The target was an adenylate cyclase from Pseudomonadaceae, or possibly a single domain of that enzyme.

Target sequence: MQNAVEIQLQLPKPVAEALLTSLREELRQGLQLHWYDDRYRTVPAGLRSGRILTDYPALAGHKRTIGALQAALTAAQ

The binding site spanned a loop and the helices that follow it, a surface rich in basic residues. The binder was an antibody Fv, and residues are numbered sequentially along each chain rather than by an antibody scheme.

Starting design: VH: QVQLVQSGAEVKKPGASVKVSCKAFGYNPFAHYIHWVRQAPGQGLEWVGWIDSADGETNYAQKFQGRVTMTRDTSISTAYMELSRLRSDDTAVYYCARFDPRRLYFGIWGQGTMVTVSS VL: DIQMTQSPSSVSASVGDRVTIACRASESVRFDVNWYQQRPGKAPQLLIYAADKLHSGVPSRFSGSGSGTDFTLTINSLQPEDFATYYCQQLFDSPLTFGGGTKLEIK

Predicted structure:
Amino acid sequence: MQNAVEIQLQLPKPVAEALLTSLREELRQGLQLHWYDDRYRTVPAGLRSGRILTDYPALAGHKRTIGALQAALTAAQ
Amino acid sequence: QVQLVQSGAEVKKPGASVKVSCKAFGYNPFAHYIHWVRQAPGQGLEWVGWIDSADGETNYAQKFQGRVTMTRDTSISTAYMELSRLRSDDTAVYYCARFDPRRLYFGIWGQGTMVTVSS
Amino acid sequence: DIQMTQSPSSVSASVGDRVTIACRASESVRFDVNWYQQRPGKAPQLLIYAADKLHSGVPSRFSGSGSGTDFTLTINSLQPEDFATYYCQQLFDSPLTFGGGTKLEIK
């Protein structure tokens, strides 16, 4: 089993929606910052985001949190 | 020690849909891109697409756009591939495979799911 | 789509033989080629990645070479367990295409 931290939060729906929007933009900007670096520009475009995320755990955390917020907001309608 | 265990064989008629499951044991949601690859009987391997288990983002081969849907349920560490409007040339073994985004390879494969489409 | 053309489609060989399998891409894929072994009724298993890098646990009798459009897999001193089908795959551009396979049979 992986060494993982479990976090439970309750957020007002408007706060969760605002956070989701902010995290999506931060992820986009973070990927774009590295997109054309020599280390990544030769990685095929369809695979490049995954490669960048392995090197930048904070961006991977953004993506996982986006996924969790999407699921929670869908469940709450 | 990651293992991928797929659902059992399916027999479908043309026009139906099939949904294949791929359960990961030892799953880490931050490390798993699941790709789907199929193999028609006596034929080679054909890439279908991927899903990022972290947020459900997908990328499909253009050939399958509009007919394939990949989803996941992180609570049970399971990815799904659904193929609709089946036709006889969709008859194949469907594999899920874990993709290593750092090294760019498929190191761990499910056992395969035979989907047969016949009238 | 980038086409991967494998040759030969089949080869008969004996234990101890040296076998070379070729894979040609329809356009440059740089070093983004992997090789897989598939035994009958089993899922593919990775042998070589990035054209020439041996995957962990794969015997050293397997080697890969090439860049651009022309790639080879070489098996030195064939063993009984090496009789299988071999596939190349490009990972340079979507869709991630495979070669048609090479079936290696016992002579």

In the starting model, the light chain lay against the target loop around T42 and L47, while the heavy chain reached from that loop to the helical residues T54, K63 and R64. All structures were modeled, so every effect on binding is a prediction, not a measurement.

## Step 1: Light F92E

The mutation light F92E, in CDR-L3, gave a large predicted gain and became the current lead. Both phenylalanine and glutamate only grazed target P44. Elsewhere, light D32 settled against P44, while heavy W50 lost its hydrogen bond to the target G46 backbone and light L96 left target L47. These contacts do not readily explain the gain, although an acidic side chain may suit the basic surroundings.

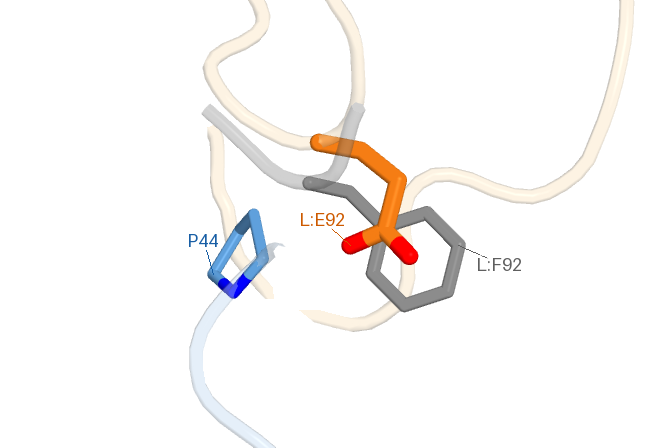
Light F92E near target P44, with the old side chain in gray, the new one in orange and the target in blue. Only one of the repeated predictions is pictured each time, with dashes for its possible hydrogen bonds; the discussion ignores those that don't recur across predictions.

## Step 2: Heavy L104Y

Heavy L104Y, in CDR-H3, was predicted to destabilize the complex greatly. Leucine had rested against target V43 and L47, whereas tyrosine could not be placed reliably. Its larger, more polar ring may not fit this hydrophobic patch.

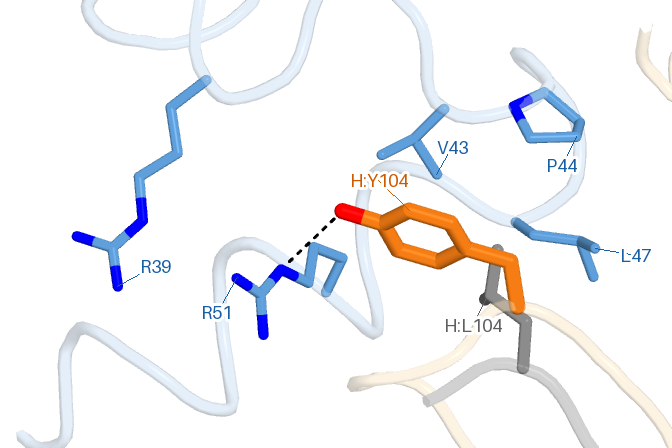
Heavy L104Y with target R39, V43, P44, L47 and R51.

## Step 3: Light E92Y

With light E92Y, predicted binding was much weaker. Tyrosine skimmed target P44 as glutamate had, but heavy L104 lost contact with target V43 and L47, and light R30 lost its hydrogen bond to the target T42 backbone. Renewed contact between heavy W50 and target G46 apparently did not compensate.

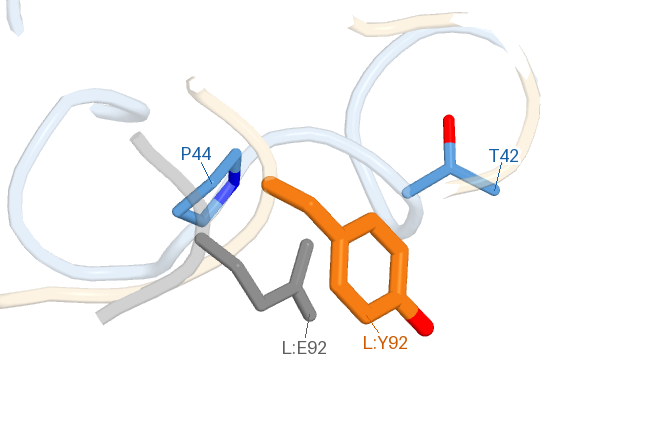
Light E92Y beside target T42 and P44.

## Step 4: Heavy R102K

Heavy R102K, in CDR-H3, produced a predicted loss. Despite lying near the like charge of target R51, arginine had formed a salt bridge with target D55 and hydrogen bonds with target T54. Lysine merely leaned on T54, and light D32 also slipped off target P44. The reach and hydrogen bonding of the guanidinium group probably mattered more than charge alone.

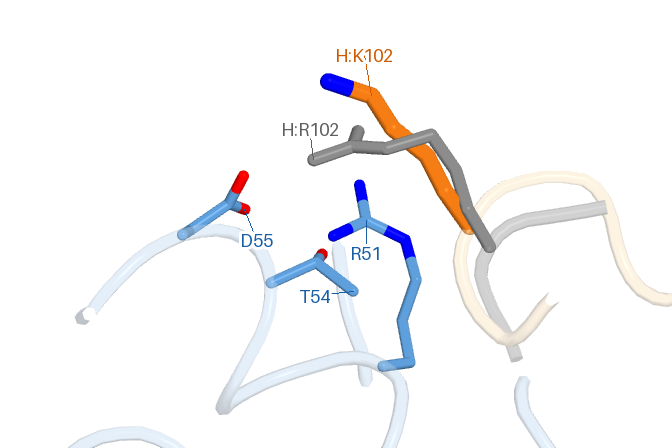
Heavy R102K with target R51, T54 and D55.

## Step 5: Heavy E57R

Reversing a CDR-H2 charge with heavy E57R made predicted binding far weaker. Glutamate had formed a salt bridge with target K63, and the arginine model was too uncertain to interpret. Replacing attraction with repulsion is a likely cause.

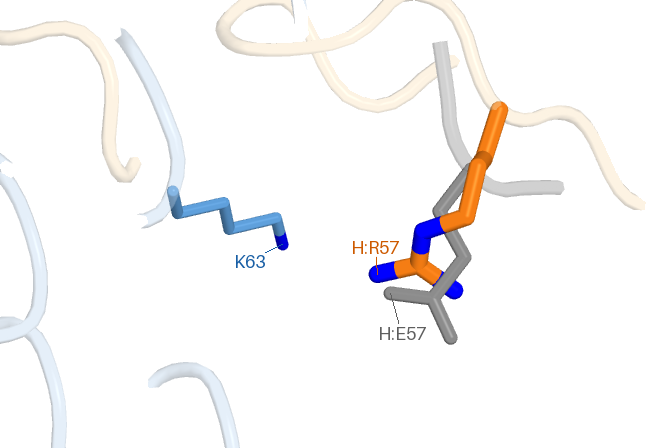
Heavy E57R near target K63.

## Step 6: Light R30Y

A large predicted loss followed light R30Y, in CDR-L1. Arginine had lain along target T42 and hydrogen-bonded to its backbone. Tyrosine found no lasting partner, and heavy L104 lost touch with target V43, suggesting that the long, flexible arginine helped hold the target loop against the antibody.

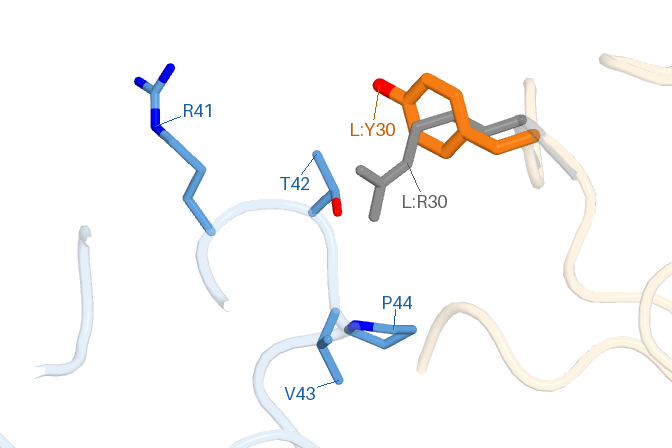
Light R30Y with target R41, T42, V43 and P44.

## Step 7: Heavy F30Y

Heavy F30Y, in CDR-H1, left predicted binding essentially unchanged and was not kept. Either ring lay against target R64, so the added hydroxyl seemed to contribute little.

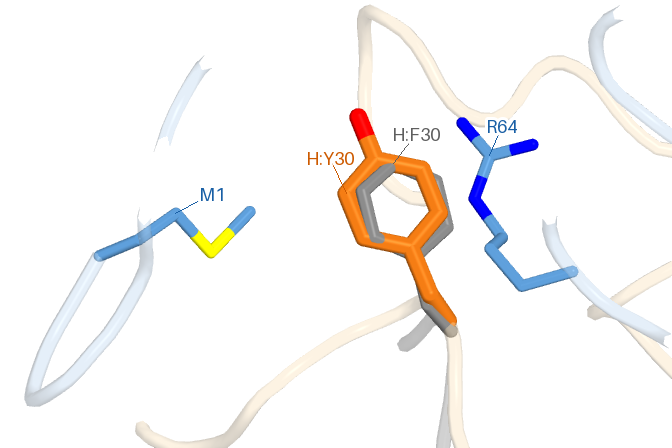
Heavy F30Y with target M1 and R64.

## Step 8: Light D32H

Light D32H, in CDR-L1, was predicted to stabilize the complex and joined light F92E in the current lead. Histidine preserved the contact with target P44 and added a hydrogen bond to the target T42 backbone. Unlike a charged aspartate, an imidazole can donate a hydrogen bond to a backbone carbonyl, which plausibly explains the gain.

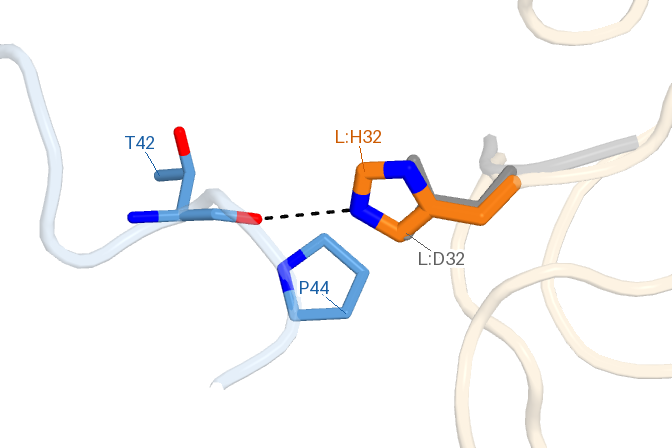
Light D32H beside target T42 and P44.

## Step 9: Light E92W

Predicted binding became much weaker with light E92W. Tryptophan made fuller contact with target P44 than glutamate had, and heavy D55 gained a backbone hydrogen bond with target Q70. However, light R30 lost its bond to the target T42 backbone, as in step 3. The bulky ring may have disturbed the neighboring polar contact.

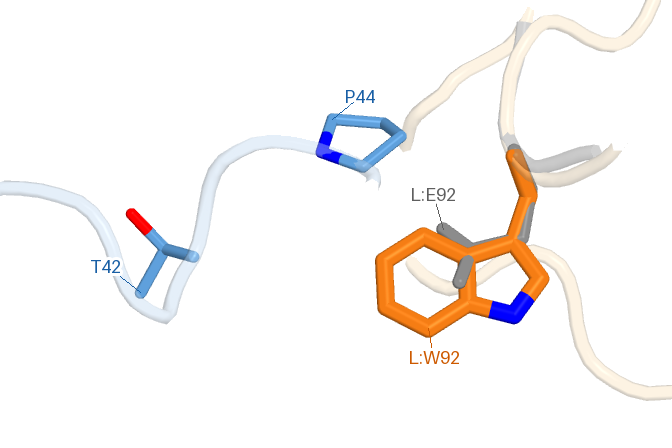
Light E92W with target T42 and P44.

## Step 10: Heavy F30D

Heavy F30D made no appreciable difference to predicted binding, and the current lead retained phenylalanine. Aspartate gave up the contact with target R64 and formed no stable replacement, despite its complementary charge. This position therefore appeared to carry little of the interface.

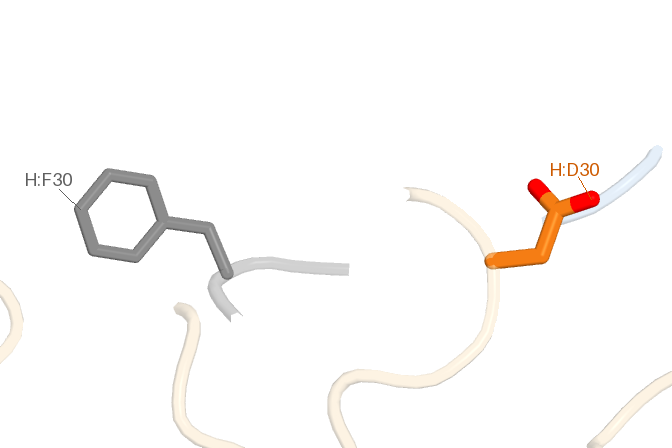
Heavy F30D, with the old binder laid onto the new pose and no target residue close enough to be drawn.

## Step 11: Light E92R

Light E92R was predicted to destabilize the complex severely. Like glutamate, arginine only brushed target P44, and the bond from light R30 to the target T42 backbone disappeared again. Every alternative to glutamate here was both larger and without negative charge, so size and charge could not be separated as causes.

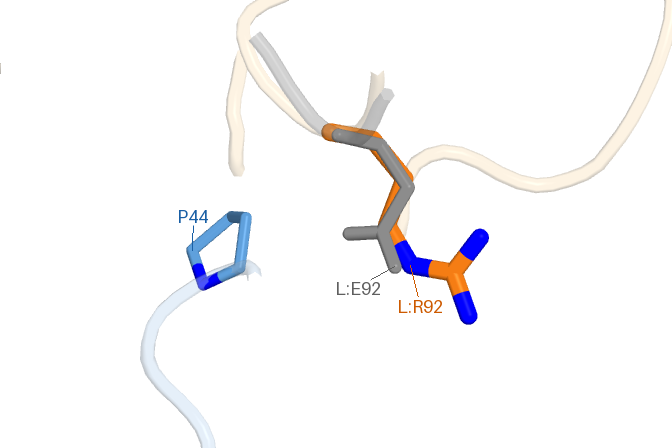
Light E92R near target P44.

## Step 12: Heavy A54L

The predicted effect of heavy A54L, in CDR-H2, was roughly neutral, and alanine stayed. Leucine extended the contact with target K63 to target A60 and R64. Meanwhile, heavy R102 exchanged a backbone hydrogen bond with target T54 for one with target R51. Covering more of the helix brought no evident benefit.

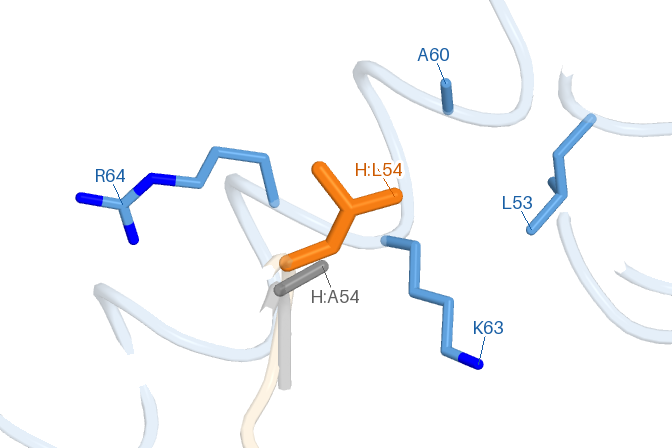
Heavy A54L among target L53, A60, K63 and R64.

## Step 13: Heavy F99V

Heavy F99V, in CDR-H3, caused a large predicted loss. Phenylalanine had pressed against target L47, while the valine variant had no dependable modeled position. The shorter side chain probably could not reach across to that leucine.

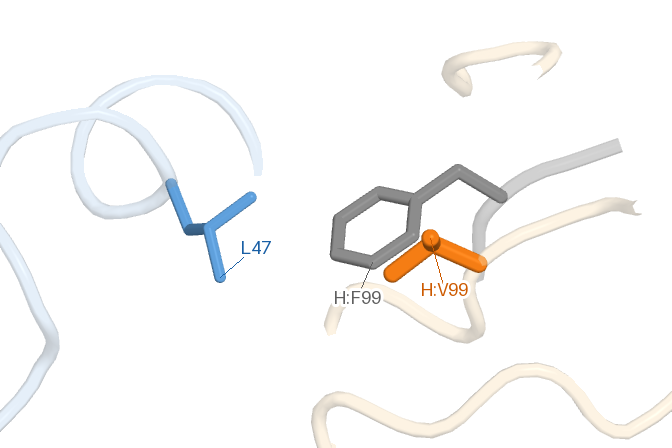
Heavy F99V beside target L47.

## Step 14: Heavy P101H

Predicted binding was stronger with heavy P101H, in CDR-H3, and the mutation entered the current lead. Proline had touched target G50 and T54; histidine kept only G50, and heavy R102 lost its bond to the T54 backbone. Farther away, heavy A54 gained close contact and a backbone hydrogen bond with target R64, although the like-charged framework residue heavy R72 also drew near R64. The benefit may have come from a reseating of the heavy chain rather than from histidine's own contacts.

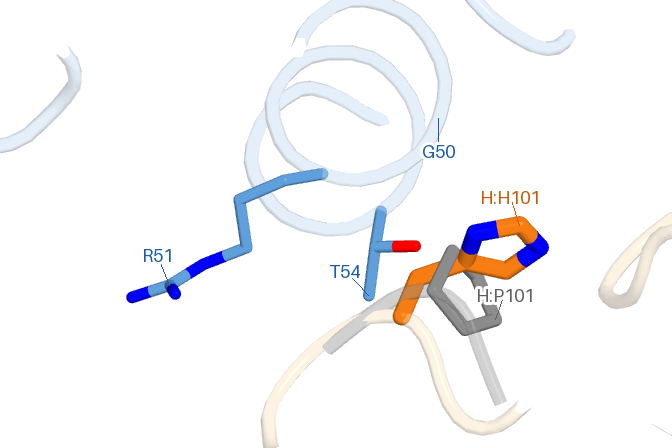
Heavy P101H with target G50, R51 and T54.

## Step 15: Light L91F

Light L91F, in CDR-L3, sharply weakened predicted binding. Leucine had nestled against target L47, but phenylalanine only glanced off target P44. Heavy L104 also left L47, and heavy A54 lost its backbone bond with target R64. Although heavy H101 reached L47 and heavy W50 engaged target G46, the rigid ring seems to have disrupted a closely fitted hydrophobic cluster.

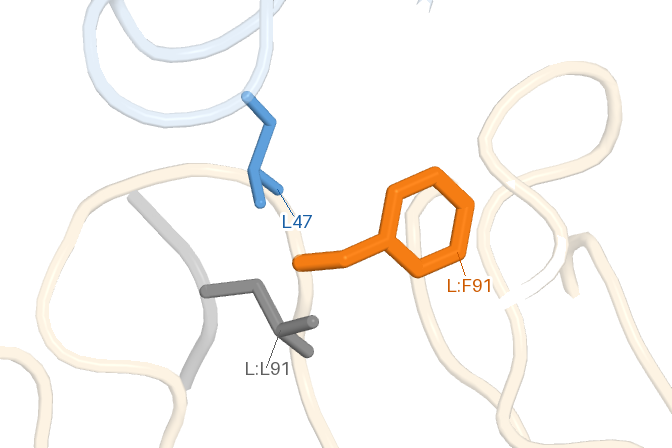
Light L91F near target L47.

## Step 16: Heavy N28D

Heavy N28D, in CDR-H1, was predicted to destabilize the complex. It traded asparagine's contact with target M1 for a salt bridge with target R64. Heavy A54 lost its contact and backbone bond with R64 and met target K63 instead, while heavy D55 gained a backbone bond with target Q70. The new ion pair may have drawn R64 away from a more favorable arrangement.

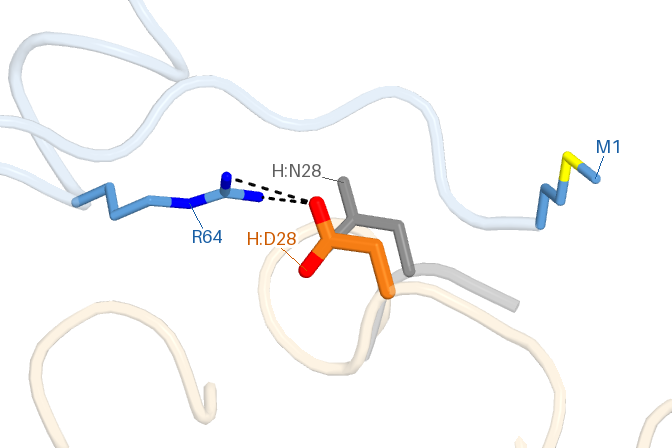
Heavy N28D with target M1 and R64.

## Step 17: Light H32A

Light H32A resulted in a predicted loss. Alanine lacked histidine's hydrogen bond to the target T42 backbone and scarcely reached target P44. This supported the inference from step 8 that the imidazole supplied useful hydrogen bonding while maintaining surface contact.

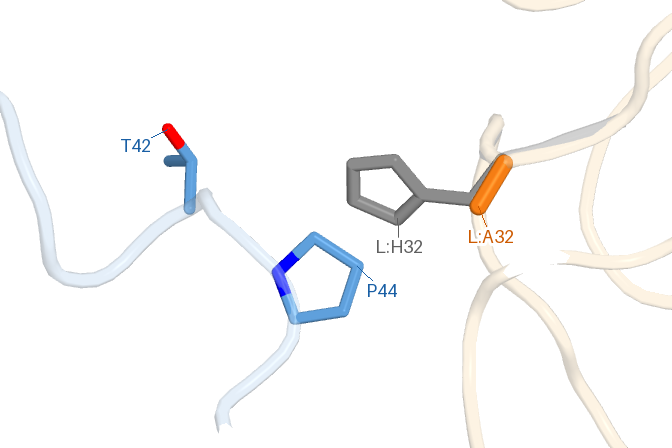
Light H32A beside target T42 and P44.

## The resulting design

The best design combined light F92E, light D32H and heavy P101H. Its interface was modeled with confidence, and its predicted binding was much stronger than that of the starting design.

Final design: VH: QVQLVQSGAEVKKPGASVKVSCKAFGYNPFAHYIHWVRQAPGQGLEWVGWIDSADGETNYAQKFQGRVTMTRDTSISTAYMELSRLRSDDTAVYYCARFDHRRLYFGIWGQGTMVTVSS VL: DIQMTQSPSSVSASVGDRVTIACRASESVRFHVNWYQQRPGKAPQLLIYAADKLHSGVPSRFSGSGSGTDFTLTINSLQPEDFATYYCQQLEDSPLTFGGGTKLEIK

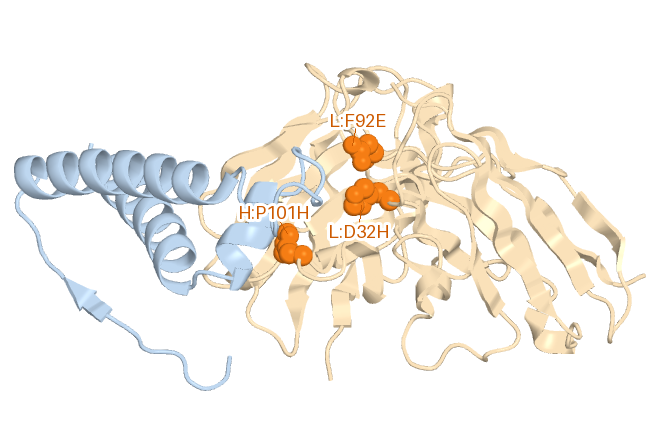
The whole final complex, with the target in pale blue, the binder in pale orange and the side chains that differ from the start as orange spheres.

The predictions favored a well-fitted hydrophobic cluster around target L47, built from an aromatic ring at heavy 99 and leucines at heavy 104 and light 91. Along the target loop, they favored side chains able to hydrogen-bond to its backbone, namely arginine at light 30 and histidine at light 32, with glutamate nearby at light 92. On the helices, they favored complementary charges: heavy R102 against target D55, and heavy E57 against target K63, which also paired with the untested heavy D52 and heavy D55. Histidine was preferred to proline at heavy 101, while heavy 30 and heavy 54 tolerated the replacements tried.

The predictions argued against aromatic rings in place of the cluster's leucines or light R30, small side chains at heavy 99 or light 32, and bulky or basic residues at light 92. They also disfavored lysine at heavy 102, a positive charge facing target K63, and aspartate at heavy 28, where a new salt bridge came at the expense of existing contacts.